The target was a bacterial HigB family toxin from a type II toxin-antitoxin system: MVIISQKPLREFWEQHPDAKEALSAWYAFVQESDWARHADVIRDYNTAEYTRDGRYVFNIRGNNYRLVARLHFATRTVFIRFVGTHQQYDRIDADTV

The starting design was a minibinder of 86 residues: MSAKEMRELGKEQEPILMQELEEEAGYFWFEYFYAQNVEDYKEAEKKYKRAVKAGDKRASYIYARKLVTIAVTLKLIKIMIKRQNQ

Predicted starting complex, target first:
């Protein structure tokens, strides 16, 4: 997948150093993945939740952090829309980020 | 994937990526992403060359497709930056 971009992840783990290993692992894994459909995402991240309009919610470092990305399978692109603590996630609308 | 096939894939992806980038325009700082996409292209090119040399057909396909997507994305990011500055 082509991930646009790593910058939100880097900025987040500079403020939350315990997230760095898990976010880096997610980024590296997804970069090497060829997800053509929903089933491919859930095969690799079985706790990932589809919300709406191509948006997926990933659990990072167990339930500590949430990552929301909008996926476009036709182009193999991943747009990172949100990364934060579960508390910060509770304050956003995952359907619209 | 041949150079011809990569060009045809790029032609197929361009209108789709343009619409995706237009949908994402309210959520992106395109200037931030340009430099990262240049670095991603360089890394994908290294991996593509390695996969071709190793005879890894699956990896070669994945990285060839990735190179096409990044190249088209860089082209379109320039267009989107120009539109934002108008």
């Amino acid at each position: 997948m082509v991930i646009i971009s790593q910058k939100p992840l880097r900025e987040f783990w500079e403020q939350h150093p315990d997230a760095k290993e898990a976010l880096s692992a997610w980024y590296a894994f997804v970069q090497e993945s060829d997800w053509a459909r929903h089933a491919d995402v859930i095969r690799d991240y079985n706790t990932a939740e589809y919300t709406r309009d191509g948006r997926y919610v990933f659990n990072i470092r167990g339930n500590n952090y949430r990552l929301v990305a909008r996926l476009h399978f036709a182009t193999r692109t991943v747009f990172i829309r949100f990364v934060g603590t579960h508390q910060q996630y509770d304050r956003i609308d995952a359907d619209t980020v | 994937m041949s150079a011809k096939e990569m060009r045809e894939l790029g032609k197929e992806q361009e209108p789709i990526l343009m619409q995706e980038l237009e949908e994402e325009a309210g959520y992106f700082w395109f200037e931030y992403f340009y430099a990262q996409n240049v670095e991603d292209y360089k890394e994908a090119e290294k991996k593509y060359k390695r996969a071709v040399k190793a005879g890894d057909k699956r990896a070669s396909y994945i990285y060839a497709r990735k190179l096409v997507t990044i190249a088209v994305t860089l082209k379109l990011i320039k267009i989107m930056i120009k539109r934002q500055n108008q």

The binder met the target with three helices. Helix 1 lay against the target's Thr75 and the strand residues Arg70, His72, Thr77, Phe79 and Arg81. Helix 2 covered the target's Ile4 to Lys7, and helix 3 reached its Val2 and the stretch from Gln31 to Asp34.

All structures and effects were computed by comparing predicted interfaces, and none was measured. Each design was made from the best one so far, called the template, and judged against it.

Leu17Phe, in helix 1 of the binder, lowered predicted binding relative to the template. Leucine had rested against the target's Thr75, whereas the variant could not be placed on the target with confidence. A rigid aromatic ring may have fitted this spot poorly, though there was no reliable structure to confirm that.

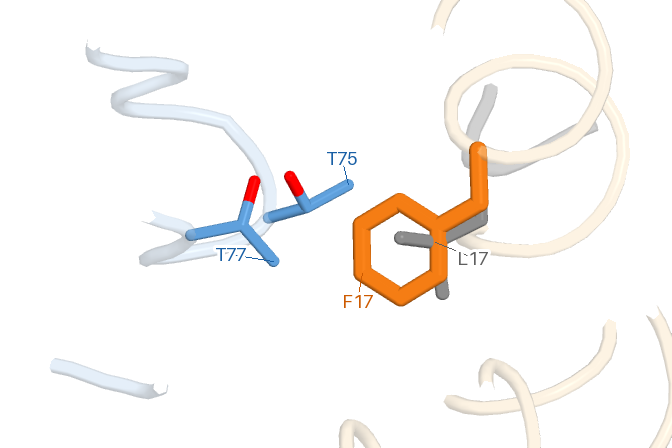
Leu17Phe is overlaid on the template's pose, with the old side chain in gray, the new one in orange and the target's Thr75 and Thr77 in blue. These views use one predicted model apiece and draw its polar contacts as dashes; the text counts only contacts that most of the models share.

The Leu17Asn variant was also predicted to bind more weakly than the template, and its position on the target was again uncertain. Asparagine is close to leucine in size but polar, so it probably offered a poorer surface to the methyl group of the target's Thr75.

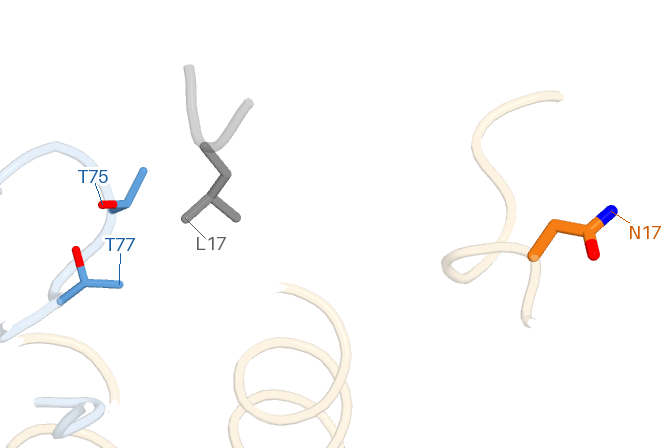
Leu17Asn is overlaid on the template's pose beside the target's Thr75 and Thr77.

When Asp40Ala was introduced into helix 2, computed binding declined. The aspartate had only grazed the target's Ile3, Tyr27 and Gln31, and the alanine variant gave no dependable arrangement. A polar group may have been useful here, but such faint contacts did not explain the loss.

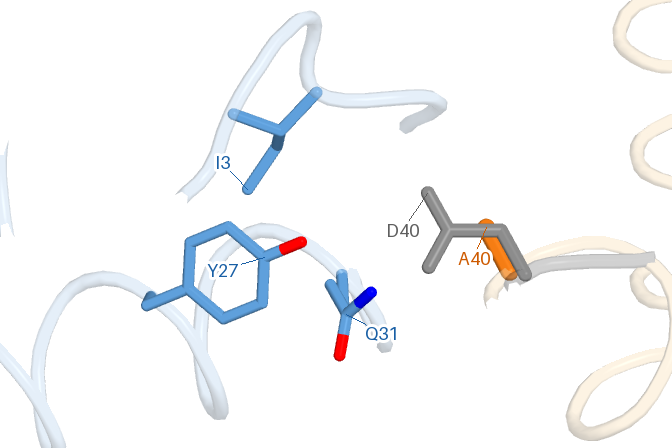
Asp40Ala is laid onto the template's pose near the target's Ile3, Tyr27 and Gln31.

With Lys66Glu in helix 3, the binder's expected affinity fell. Lysine had lain against the target's Val2 and hydrogen-bonded to the backbone of its Gln31. Glutamate cannot donate that bond and would bring a negative charge near the target's Glu32. Either could have mattered, but the variant's placement was too uncertain to tell.

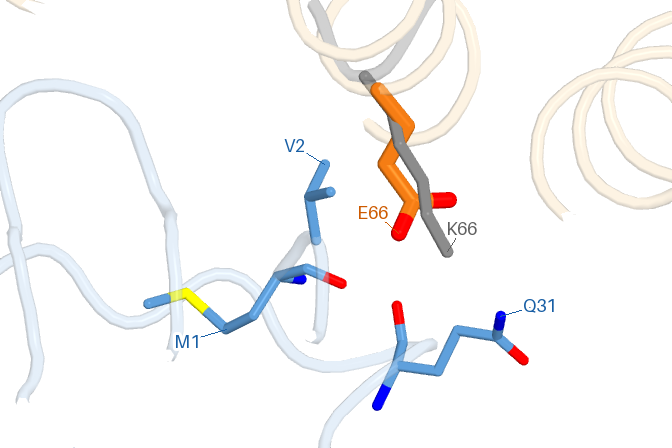
Lys66Glu is shown with the target's Met1, Val2 and Gln31.

Glu24Gln, in helix 1, left predicted binding about level with the template. Glutamate had formed salt bridges with the target's Arg70 and Arg81, hydrogen-bonded to its His72 and touched its Phe79, while glutamine merely leaned on Arg81. Among other shifts, the binder's Glu20 took up a salt bridge with Arg70, which may have offset the loss. The template kept Glu24.

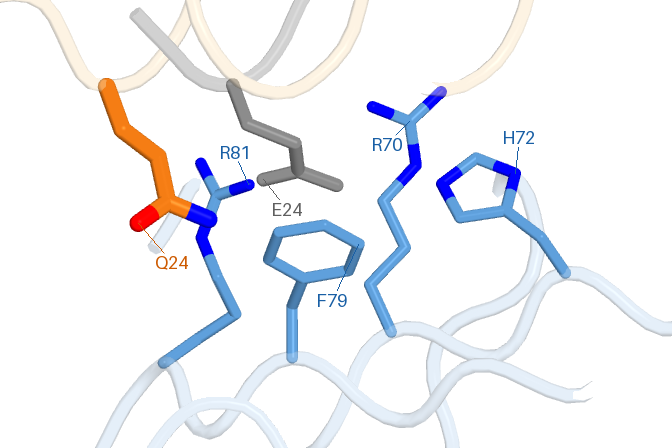
Glu24Gln is shown among the target's Arg70, His72, Phe79 and Arg81.

The Asp40Glu variant and the template were predicted to bind about equally. The longer side chain reached from helix 2 to hydrogen-bond with the target's Tyr27 and Gln31, and the binder's Tyr32 gained a bond to the target's Arg10. New hydrogen bonds often just replace bonds to water, a possible reason these brought no clear benefit. Asp40 stayed.

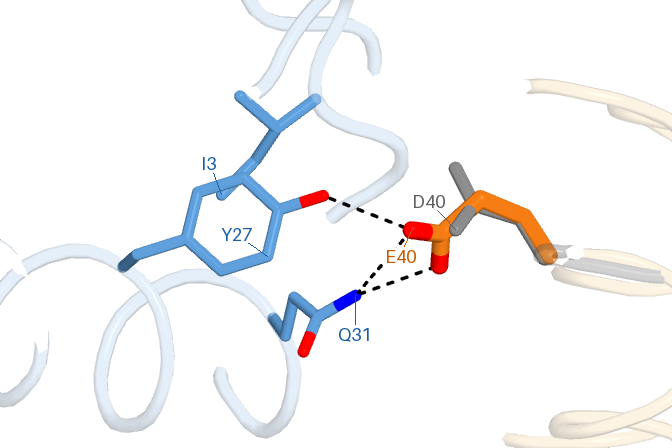
Asp40Glu appears with the target's Ile3, Tyr27 and Gln31.

When Phe28Leu was introduced into the loop after helix 1, modelled binding held steady. Phenylalanine had brushed the target's Ile80, and leucine brushed its Ile4 and Phe79 instead. One marginal hydrophobic contact had apparently been traded for another, and the edit was not kept.

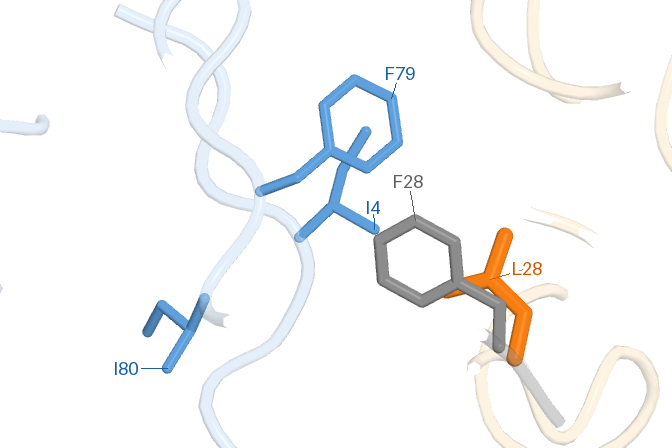
Phe28Leu is shown near the target's Ile4, Phe79 and Ile80.

Once the binder carried Glu20Leu in helix 1, its predicted affinity rose. Glutamate had touched the target's His72 and Thr75 and hydrogen-bonded to its Thr75 and Thr77. Leucine gave up those bonds and settled against the target's His72 and Phe79. These rings probably suited a hydrocarbon better than a carboxylate, which is costly to pull out of water. This design became the template.

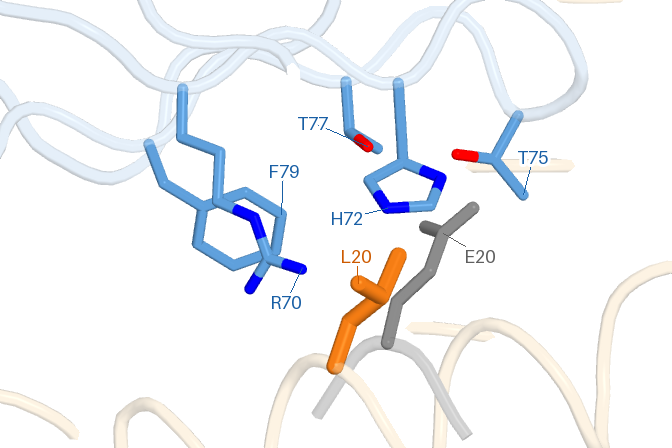
Glu20Leu is shown with the target's Arg70, His72, Thr75, Thr77 and Phe79.

Thr69Ile, in helix 3, reduced computed binding relative to the new template. Both side chains touched the target's Val2, but only threonine could hydrogen-bond to the backbone of its Thr75. That target residue also lost contact with the binder's Gln13 and gained one with Leu20. The missing hydroxyl was a plausible cause, since a backbone group covered without a partner carries a penalty.

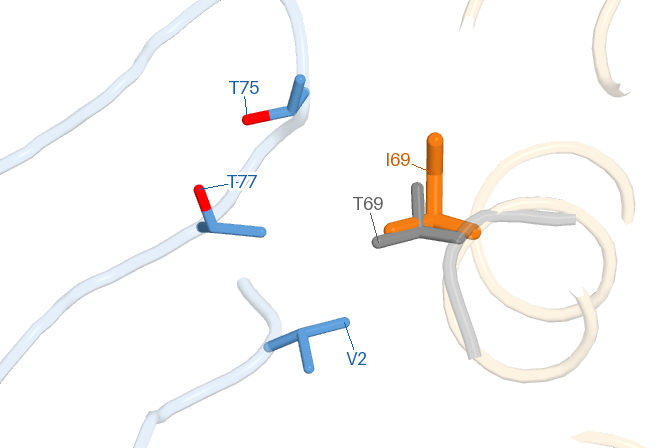
Thr69Ile appears beside the target's Val2, Thr75 and Thr77.

The Gln36Leu variant was predicted to bind far more weakly than the template. From helix 2, glutamine had hydrogen-bonded to the target's Tyr27 and to the backbone of its Ile3 and Gln6, while resting on its Ser5. Leucine only skimmed the target's Ser5, Gln6 and Lys7. An amide can both donate and accept hydrogen bonds, and this site seemed to depend on that ability.

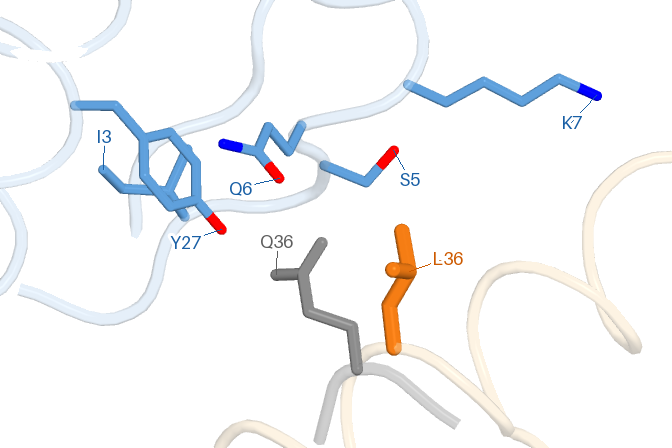
Gln36Leu is shown among the target's Ile3, Ser5, Gln6, Lys7 and Tyr27.

When Trp29Asp was introduced into the binder's loop, predicted binding improved. The bulky tryptophan had made only glancing contact with the target's Ser5 and Lys7. Aspartate sat against that lysine and formed a salt bridge with it, so a matching charge was apparently worth more here than a large, little-used ring. The edit was carried forward.

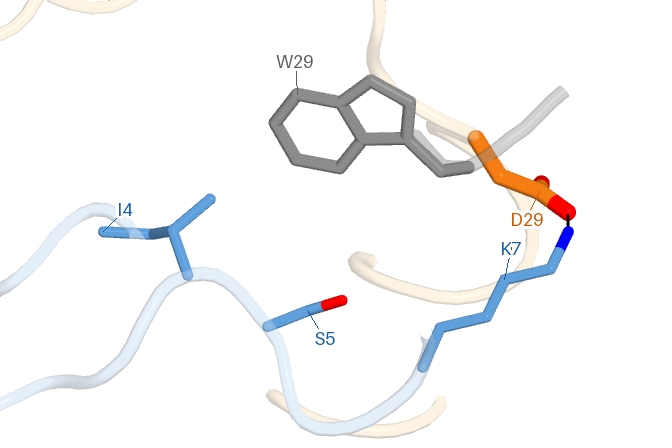
Trp29Asp is shown with the target's Ile4, Ser5 and Lys7.

With Phe28Ile in the same loop, the binder's expected affinity rose. In this template phenylalanine already lay against the target's Ile4 and Phe79, and isoleucine kept both partners. Elsewhere, the binder's Tyr27 gained contact with the target's Arg81, and the binder's Lys66 formed a salt bridge with the target's Glu32. Branching close to the backbone may have helped seat the loop, although leucine had been tried in an earlier template and offered no direct comparison. Ile28 joined the template.

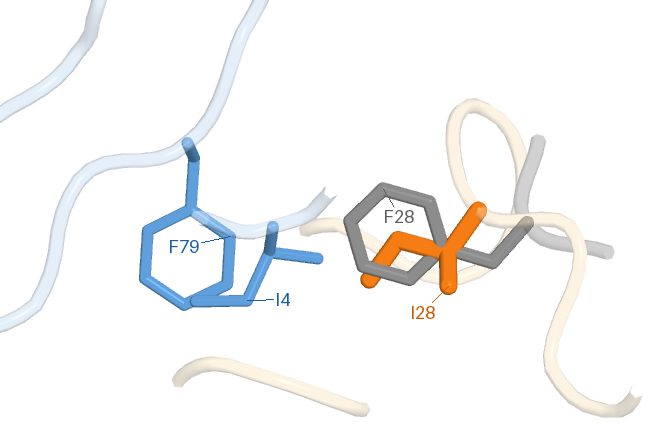
Phe28Ile appears beside the target's Ile4 and Phe79.

Leu17Met, in helix 1, left modelled binding essentially flat. Methionine preserved the contact with the target's Thr75 and added its Thr77, while the binder's Lys47 came to rest on the target's Glu32. A flexible nonpolar chain seemed an adequate stand-in for leucine, but the template was left unchanged.

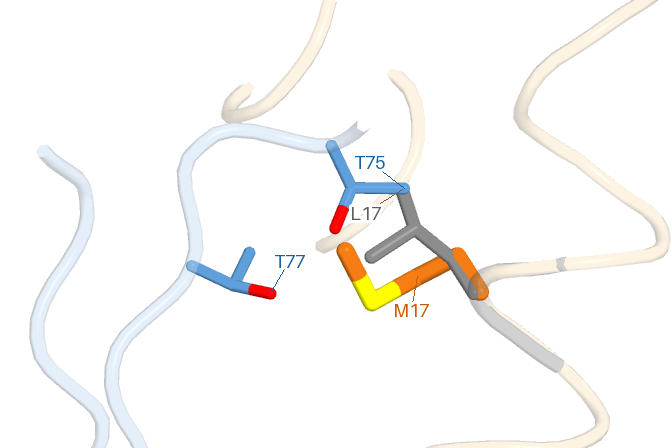
Leu17Met is shown with the target's Thr75 and Thr77.

The Arg65Glu variant was computed to bind more weakly than the template. Arginine, in helix 3, had hydrogen-bonded to the backbone of the target's Ala74 despite lying near its positive Arg76. Glutamate lost that bond and met a like charge of its own in the target's Asp34. The binder's Gln13 and Leu21 lost contacts too. Reversing the charge probably exchanged one repulsion for another while giving up a useful bond.

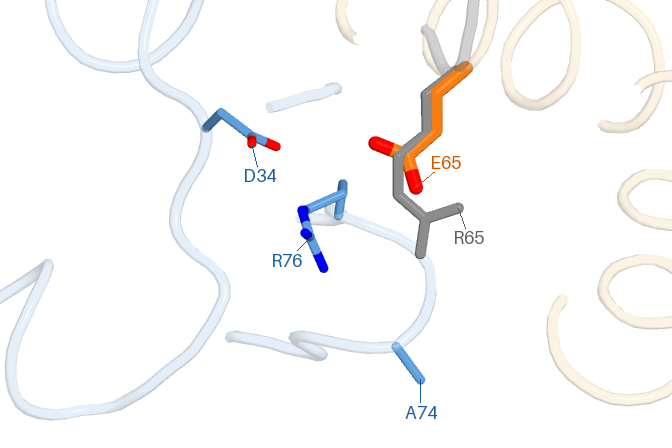
Arg65Glu is shown near the target's Asp34, Ala74 and Arg76.

When Gln36Val was introduced into helix 2, predicted binding declined. Valine hardly reached the target's Gln6 and made none of glutamine's hydrogen bonds, while contacts elsewhere were both gained and lost. As with leucine, the likely lesson was that a nonpolar side chain could not replace this polar network.

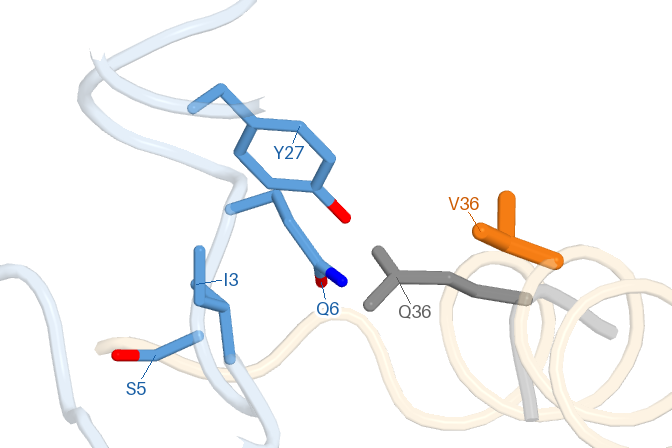
Gln36Val appears with the target's Ile3, Ser5, Gln6 and Tyr27.

Once the binder carried Thr73Leu in helix 3, its computed affinity rose. Threonine had made no lasting contact, whereas leucine lightly touched the target's Val2, and the binder's Lys66 now settled against that valine too. The binder's Gln13 lost a bond to the backbone of the target's Ala74, and its Leu21 left the target's Phe79. Better nonpolar cover around Val2 may have helped, though these contacts explained the gain only in part. The edit was kept.

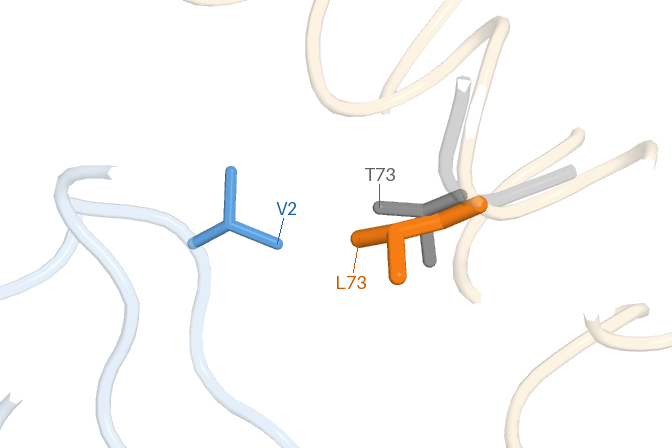
Thr73Leu is shown beside the target's Val2.

Asn37Leu, in helix 2, left predicted binding about the same as the template's. Both side chains only grazed the target's Val2, so the added hydrophobic surface seemingly found little to cover. Asn37 stayed.

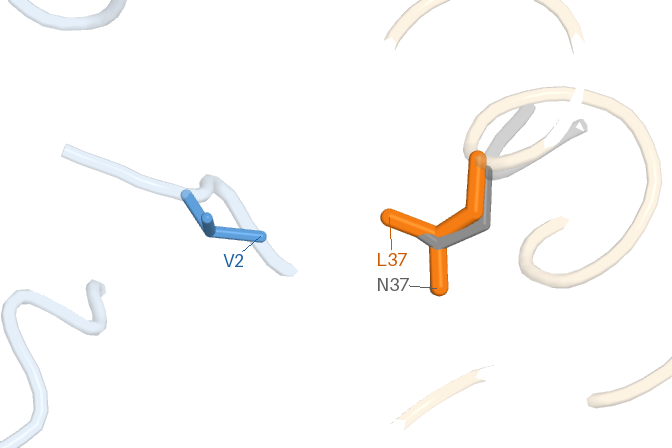
Asn37Leu is shown near the target's Val2.

The best design overall carried Glu20Leu, Phe28Ile, Trp29Asp and Thr73Leu, and was predicted to bind far better than the start, with a confidently modelled interface: MSAKEMRELGKEQEPILMQLLEEEAGYIDFEYFYAQNVEDYKEAEKKYKRAVKAGDKRASYIYARKLVTIAVLLKLIKIMIKRQNQ

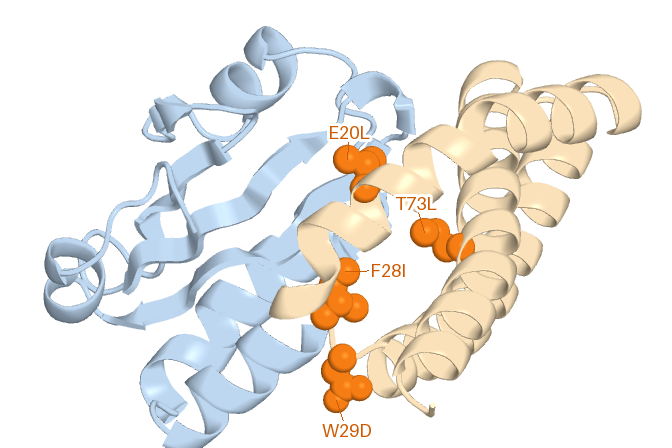
The whole final complex is shown with the target in pale blue, the binder in pale orange and the side chains that differ from the start as orange spheres.

Taken together, the predictions favored aliphatic side chains facing the target's rings and nonpolar residues: leucine at binder position 20 against His72 and Phe79, isoleucine at 28 against Ile4 and Phe79, and leucine at 73 near Val2. Position 17, on the target's Thr75, accepted leucine or methionine, while position 29 favored aspartate opposite the target's Lys7.

They also favored keeping the binder's side chains that hydrogen-bonded to the target's backbone, above all Gln36, along with Arg65 and Lys66. Threonine was preferred to isoleucine at 69, although its backbone bond was absent from the final model. Either acidic residue served at 40, and position 24 tolerated glutamine despite glutamate's salt bridges to the target's Arg70 and Arg81.

The binder edits to avoid, by these predictions, were leucine or valine at 36, glutamate at 65 or 66, phenylalanine or asparagine at 17, and alanine at 40.